# Side-chain swaps in a minibinder against a DUF1579 domain-containing protein

An isoleucine on a β-strand of the target, a DUF1579 domain-containing protein, offers a nonpolar foothold among polar and charged neighbours. The binder modelled against this surface is a helical miniprotein of 83 residues.

Target sequence: MATNNISEPENDDALTSQNSSKPDPAMARLNVFVGKWNTEGVIKASPSGPADQLKAIDTYEWLPGGHFLIHHVDGHMGKEEVKAIEIIGYDASSQKYTTHSYDNQGNFSAYQANLIDRAWTILGKSERFTGMFSEDSNTLTGSWELSNDGKKWVHWMDIKLTKVI

Starting binder: MMTEKEGLEDMIEIAEELKTADDEEVKEAVASLMALTPVEMGNDEELARKVYSKLKELEDDPEGFREYADELIEILEEYLKKL

In silico complex, binder last:
């Protein structure tokens, strides 16, 4: 008999009446992501740094159970390798998607996101993305902006994802 | 519960602080409100869509934003009360 060692203290997540084996219906809206994408990013030269480019493969797949969408990034920013995972879920209490990213440099990032119509928006403390799916859902085009103070936002990278198959 | 309200409170603060800001600061505020709206107002998509569309109309119109700001603050305060 295998017993998972759950060491978390009792909290709001321990309520048995709130446990569900079915994912929040909001997760199904992210089906548009599922698959493999060729990603191109362009950073224009600016006073804060030289021009650069991202080329990557982005894949999205459901974690079994459908509660989470798993996003893998495998690419290069210029000559620098970029490898990351992002786990996307839905927080019913805040009614937002939440994401957690981990990369090959040891960075961790947490974001909030939403999909309204074809608009995909991701908000972080010092980074934000605004983008739009094409009508046929085969491209996602958008931009990342950066901020040092959460008030002034500067364009950083233009992104285009194109679905492979 | 407080984390779900912080984004809306930030939007209200942005709208209040920049009603009297110069035109460039107002443009920056509108851009930020446009980015925040889809996420922070996402549980009422029809309202979020209306607010976003209005902000997009005002993206290069600081005087139009100053005229809209009090209405936006009222919308956000009403939304916040429903959380």
């Amino acid at each position: 008999m295998a017993t998972n060692n759950i060491s978390e203290p009792e909290n709001d997540d321990a309520l048995t009446s709130q446990n569900s084996s079915k994912p929040d219906p909001a997760m199904a809206r992210l089906n548009v992501f599922v698959g493999k994408w060729n990603t191109e990013g362009v950073i224009k030269a600016s006073p804060s740094g030289p021009a650069d480019q991202l080329k990557a493969i982005d894949t999205y797949e459901w974690l079994p159970g459908g509660h989470f969408l798993i996003h893998h990034v495998d690419g290069h920013m210029g000559k620098e390798e970029v490898k990351a995972i992002e786990i996307i879920g839905y927080d019913a209490s805040s009614q937002k998607y939440t994401t957690h990213s981990y990369d090959n440099q040891g960075n961790f990032s947490a974001y909030q996101a939403n999909l309204i119509d074809r608009a995909w928006t991701i908000l972080g403390k010092s980074e934000r993305f605004t983008g739009m799916f094409s009508e046929d859902s085969n491209t996602l085009t958008g931009s990342w902006e950066l901020s040092n103070d959460g008030k002034k936002w500067v364009h950083w990278m233009d992104i285009k994802l194109t679905k492979v198959i | 519960m407080m984390t779900e309200k912080e984004g809306l409170e930030d939007m209200i603060e942005i709208a209040e602080e920049l009603k009297t800001a110069d035109d460039e600061e107002v443009k920056e505020a509108v851009a930020s409100l446009m980015a925040l709206t889809p996420v922070e107002m996402g549980n009422d998509e029809e309202l979020a869509r209306k607010v976003y569309s209005k902000l997009k109309e005002l993206e290069d119109d600081p005087e139009g934003f100053r005229e809209y700001a009090d209405e936006l603050i009222e919308i956000l305060e009403e939304y916040l009360k429903k959380l």

All structures and effects come from computation, not from experiment. Each mutant is built on the best binder so far, called the parent, and compared with it.

## Ser32 to Arg

The Ser32 to Arg mutant is predicted to bind far less tightly than the parent. Ser32, in the binder's second helix, hydrogen-bonds to target Arg128. Arginine instead reaches target Thr130 and Glu145, and the binder docks differently, perhaps because a long cation fits poorly beside Arg128. The parent is kept.

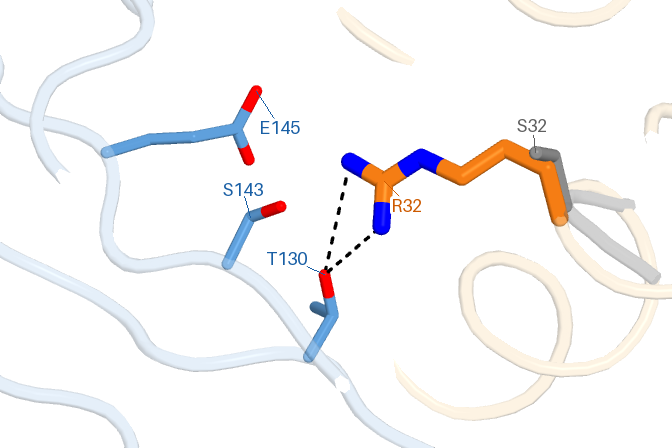
Ser32 to Arg, with the old binder laid onto the new pose, showing the old side chain in gray, the new one in orange, and target Thr130, Ser143 and Glu145 in blue. Dashes in these pictures mark polar contacts in a single prediction; only those that persist from model to model count as bonds in the text.

## Glu4 to Asp and Glu45 to Lys

Consider Glu4 to Asp with Glu45 to Lys: predicted affinity falls sharply. In the parent, Glu4 in the first helix rests against target Ser94, and Glu45 in the third forms a salt bridge with target Arg29. The mutant cannot be placed reliably and is dropped. Repulsion between Lys45 and that arginine is plausible, but neither swap is tested alone.

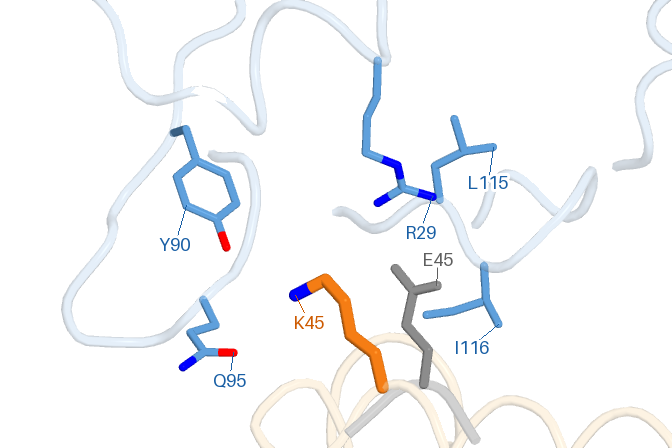
Glu45 to Lys, with target Arg29, Tyr90, Gln95, Leu115 and Ile116.

## Glu17 to Tyr

The computed effect of Glu17 to Tyr on binding is strongly detrimental. Glu17, in the binder's first helix, has no lasting contact with the target, yet the mutant's docking becomes uncertain. The contacts do not explain this, and glutamate stays.

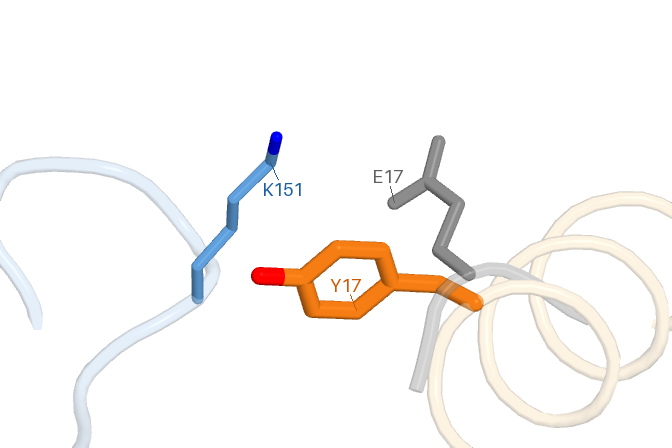
Glu17 to Tyr, overlaid on the parent's pose, with target Lys151.

## Ser32 to Glu and Met34 to Ala

With Ser32 to Glu and Met34 to Ala, the modelled complex is far weaker than the parent's. These second-helix swaps remove the hydroxyl that bonds to target Arg128 and shorten a methionine with no consistent target partner. No dependable binding mode emerges, and the pair is discarded without showing which swap is responsible.

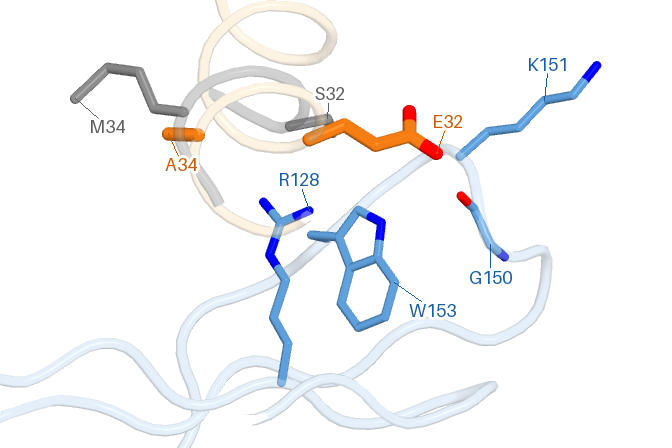
Ser32 to Glu and Met34 to Ala, overlaid on the parent's pose, with target Arg128, Lys151 and Trp153.

## Asn43 to Gly

Asn43 to Gly raises predicted affinity relative to the parent. Asn43, in the loop between the binder's second and third helices, lies against target Gln95 and hydrogen-bonds to it, whereas glycine only grazes it. Since contact is lost, the gain may come from the backbone, as glycine allows turns that strain other residues. This mutant becomes the parent.

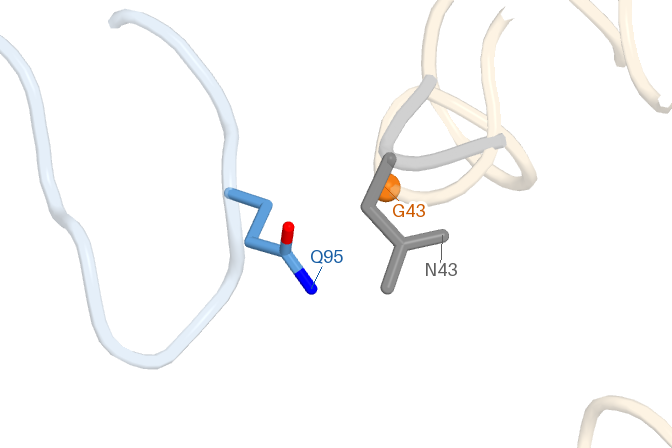
Asn43 to Gly, with target Gln95.

## Pro38 to Lys

Pro38 to Lys has a severely unfavorable effect on modelled binding. Pro38, in the binder's second helix, sits against target Ile116, and its backbone hydrogen-bonds to target Asn114. With lysine, the binder has no well-defined placement. A long, charged chain may be hard to accommodate on this partly nonpolar patch, and the swap is rejected.

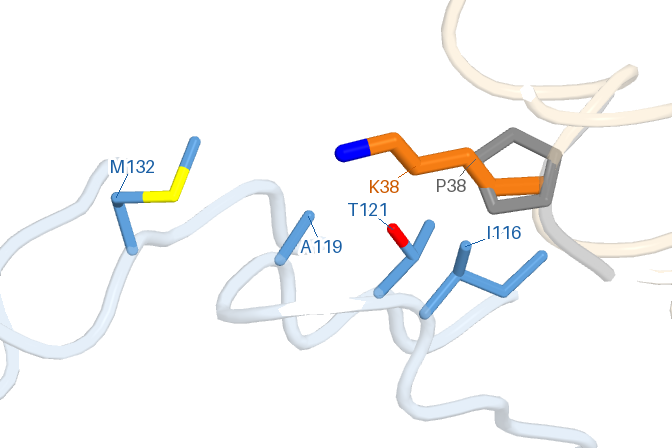
Pro38 to Lys, overlaid on the parent's pose, with target Ile116, Ala119, Thr121 and Met132.

## Pro38 to Tyr

The Pro38 to Tyr mutant is expected to bind much less tightly than the parent. Proline's fit against target Asn114 and Ile116 gives way to an unreliable pose. Tyrosine is uncharged, so bulk is a likelier common cause than charge for this result and the lysine one. The parent is unchanged.

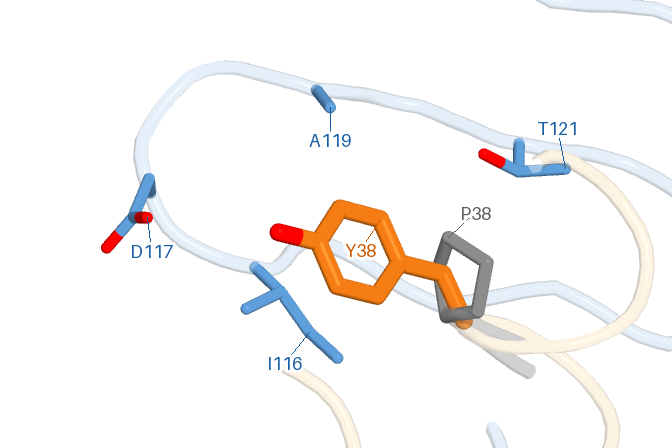
Pro38 to Tyr, with target Ile116, Asp117, Ala119 and Thr121.

## Ser32 to Glu

Taken alone, Ser32 to Glu greatly lowers predicted affinity. Serine's hydrogen bond to target Arg128 becomes a salt bridge, and the glutamate also bonds to target Trp153. These attractive-looking contacts do not account for the loss. Because long side chains of either charge fare badly, the position probably needs a small residue. Serine is retained.

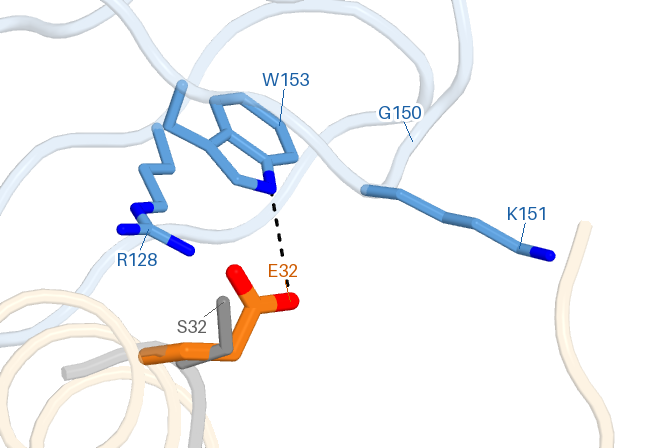
Ser32 to Glu, with target Arg128, Gly150, Lys151 and Trp153.

## Arg49 to Tyr

The effect of Arg49 to Tyr on computed binding is detrimental. Arg49, in the binder's third helix, forms a salt bridge with target Asp117. Tyrosine gives up that pairing and lies against target Ile116 and Asp117, while binder Pro38 and Tyr52 gain contact with target Thr121 and Ala119, respectively. The added packing brings no net benefit, so arginine stays.

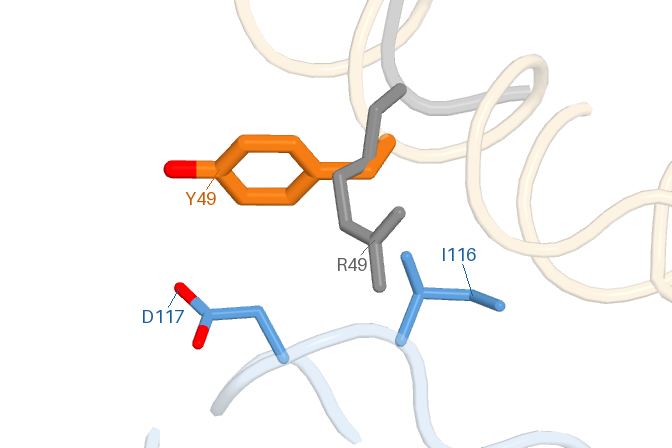
Arg49 to Tyr, with target Ile116 and Asp117.

## Pro38 to Val

The Pro38 to Val mutant is predicted to bind more tightly than the parent. Where proline leans on target Ile116, valine nestles among Asn114, Ile116, Ala119 and Thr121. Binder Val39 now makes a backbone hydrogen bond to target Asn114 while leaving Gln112 and Ala113, and binder Ala48 meets target Ile116. A compact, branched side chain seems to fill a space too tight for lysine or tyrosine. The swap is carried forward.

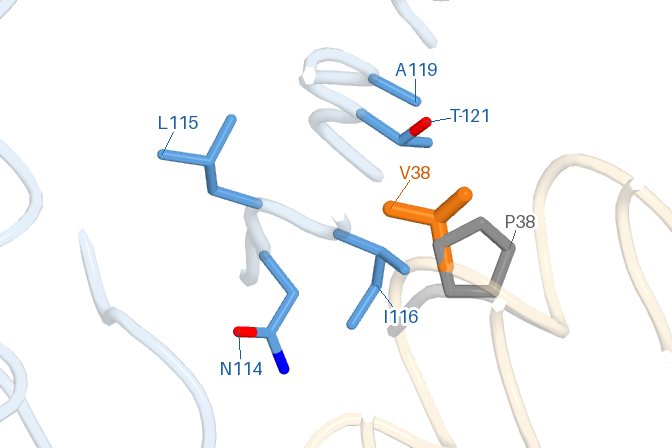
Pro38 to Val, with target Asn114, Ile116, Ala119 and Thr121.

## Glu40 to Phe

Consider Glu40 to Phe: modelled affinity rises above the parent's. This second-helix position trades a salt bridge with target Lys96 for packing against target Gln112 and Leu123, and binder Val39 loses touch with that lysine. Covering a leucine with an aromatic ring is probably worth more than an ion pair that must compete with water. Phe40 joins the parent.

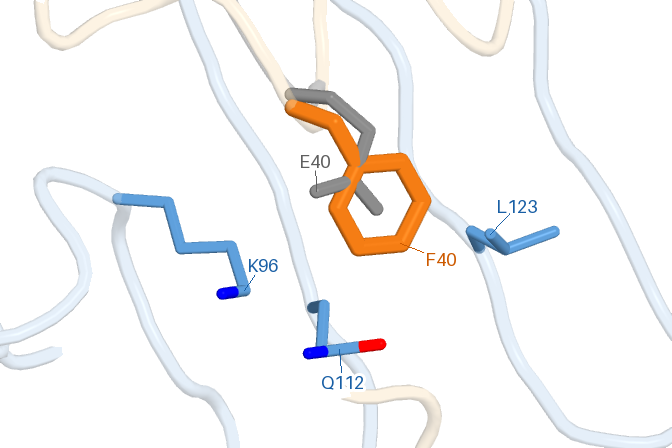
Glu40 to Phe, with target Lys96, Gln112 and Leu123.

## Arg49 to Gln

The predicted effect of Arg49 to Gln on binding is about neutral. Like tyrosine, glutamine loses the salt bridge to target Asp117 and rests against target Ile116 and Asp117. The bridge therefore appears dispensable, and tyrosine's penalty may reflect its rigid bulk, although the two swaps are made in different parents. Arg49 is kept.

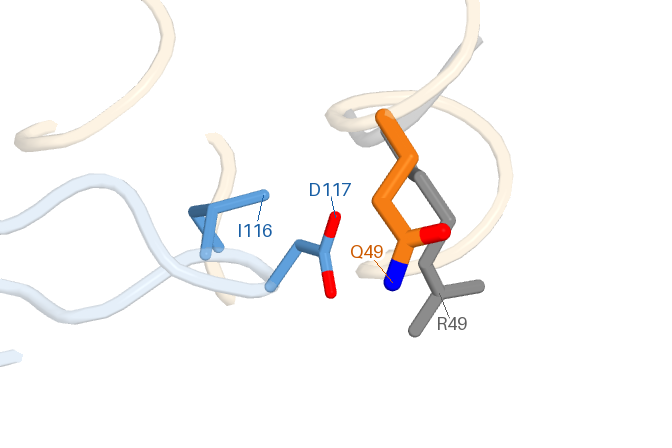
Arg49 to Gln, with target Ile116 and Asp117.

## Glu13 to Trp and Val38 to His

The mutant combining Glu13 to Trp and Val38 to His is computed to bind far less tightly than the parent. It gives up a first-helix salt bridge to target Lys151 and valine's fit around target Ile116, and no trustworthy docking results. Histidine's ring is consistent with a size limit at position 38, but Trp13 could also be responsible. Both swaps are dropped.

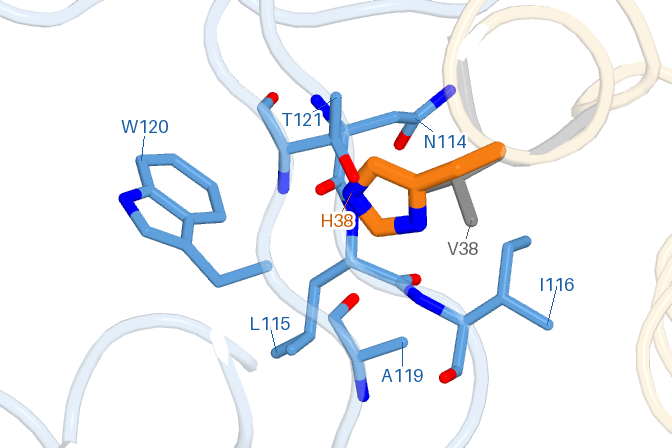
Val38 to His, overlaid on the parent's pose, with target Asn114, Ile116, Ala119 and Thr121.

## Gly42 to Asn and Glu45 to Trp

Together, Gly42 to Asn and Glu45 to Trp lower predicted affinity steeply. The binder's loop glycine only brushes the target, whereas asparagine contacts target Gln95 and hydrogen-bonds to Asn114 and the Ser94 backbone. Trp45 replaces the salt bridge to target Arg29 with packing across Arg29, Asn114, Leu115 and Ile116, and binder Ala48 loses that isoleucine. Crowding or the missing charge may outweigh the new contacts. Neither swap is adopted.

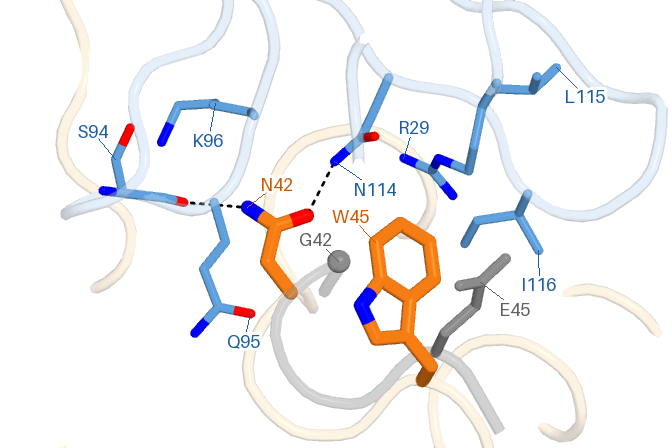
Gly42 to Asn and Glu45 to Trp, with target Arg29, Ser94, Gln95, Asn114 and Ile116.

## Glu4 to Val and Leu18 to Ala

The joint effect of Glu4 to Val and Leu18 to Ala on modelled binding is favorable. Both lie in the binder's first helix. Valine sits against target Ser94 as glutamate does, and position 18 has no persistent target contact before or after. The contacts leave the gain unexplained, and neither swap can be credited alone. Both are carried forward.

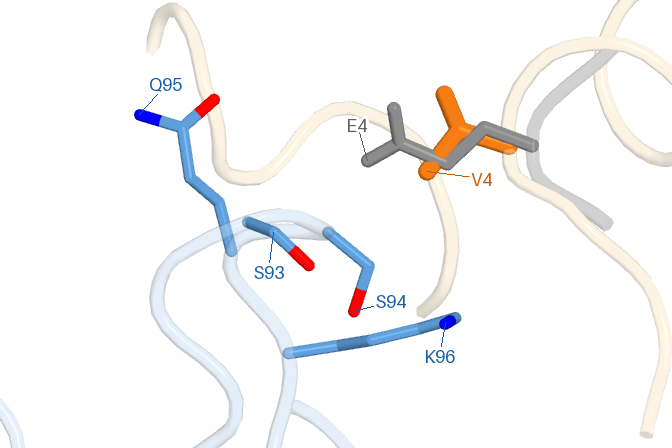
Glu4 to Val, with target Ser93, Ser94, Gln95 and Lys96.

## Gly43 to Thr

The Gly43 to Thr mutant is expected to bind far less tightly than the parent. Glycine only skims target Gln95, yet threonine leaves the binder's placement in doubt. The loop may need a backbone shape that glycine adopts easily, asparagine tolerably and β-branched threonine poorly. Glycine stays.

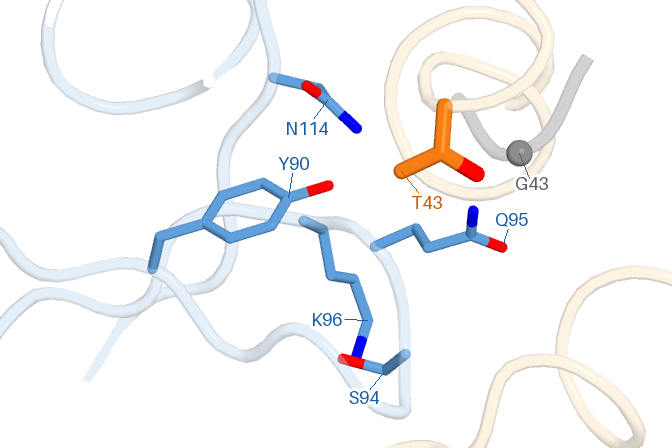
Gly43 to Thr, overlaid on the parent's pose, with target Tyr90, Ser94, Gln95, Lys96 and Asn114.

## The best-ranked binder

The best design carries Glu4 to Val, Leu18 to Ala, Pro38 to Val, Glu40 to Phe and Asn43 to Gly. It ranks far above the start in predicted binding, and its interface is modelled with confidence.

Final sequence: MMTVKEGLEDMIEIAEEAKTADDEEVKEAVASLMALTVVFMGGDEELARKVYSKLKELEDDPEGFREYADELIEILEEYLKKL

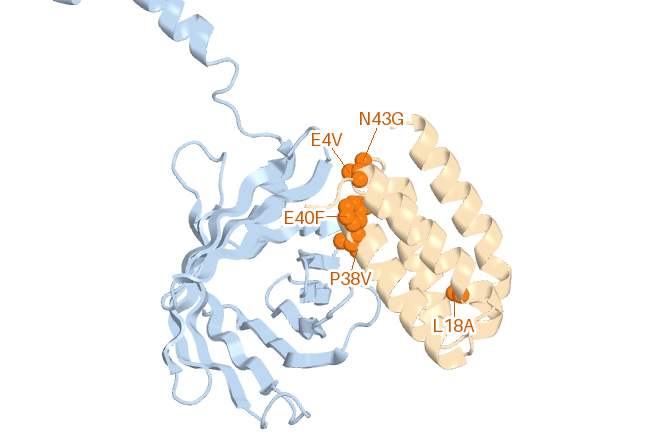
The whole final complex, with the target in pale blue, the binder in pale orange and the side chains that differ from the start as orange spheres.

## What this target wants from a binder

The predictions favor a nonpolar stretch of the binder's second helix laid against the target's strands. Compact Val38 fits among target Asn114, Ile116, Ala119 and Thr121, with a backbone hydrogen bond from binder Val39 to the asparagine. Aromatic Phe40 covers target Lys96, Gln112 and Leu123. From the third helix, Ala48 meets target Ile116, and Tyr52 meets target Ala119 and Met132.

Around this core, the models favor a small hydrogen-bonding serine at binder position 32, facing target Arg128, and glycine at loop position 43. Binder Glu13, Glu28 and Glu45 pair with target Lys151, Lys152 and Arg29, respectively, although no mutant isolates their worth. Position 49 accepts a flexible polar residue, arginine or glutamine, and Val4 and Ala18 are supported only as a pair.

The predictions disfavor long or bulky residues at 38, long charged ones at 32, threonine at 43, and tyrosine at 17 or 49. On this surface, side-chain size and loop geometry appear to be better guides than added contacts alone.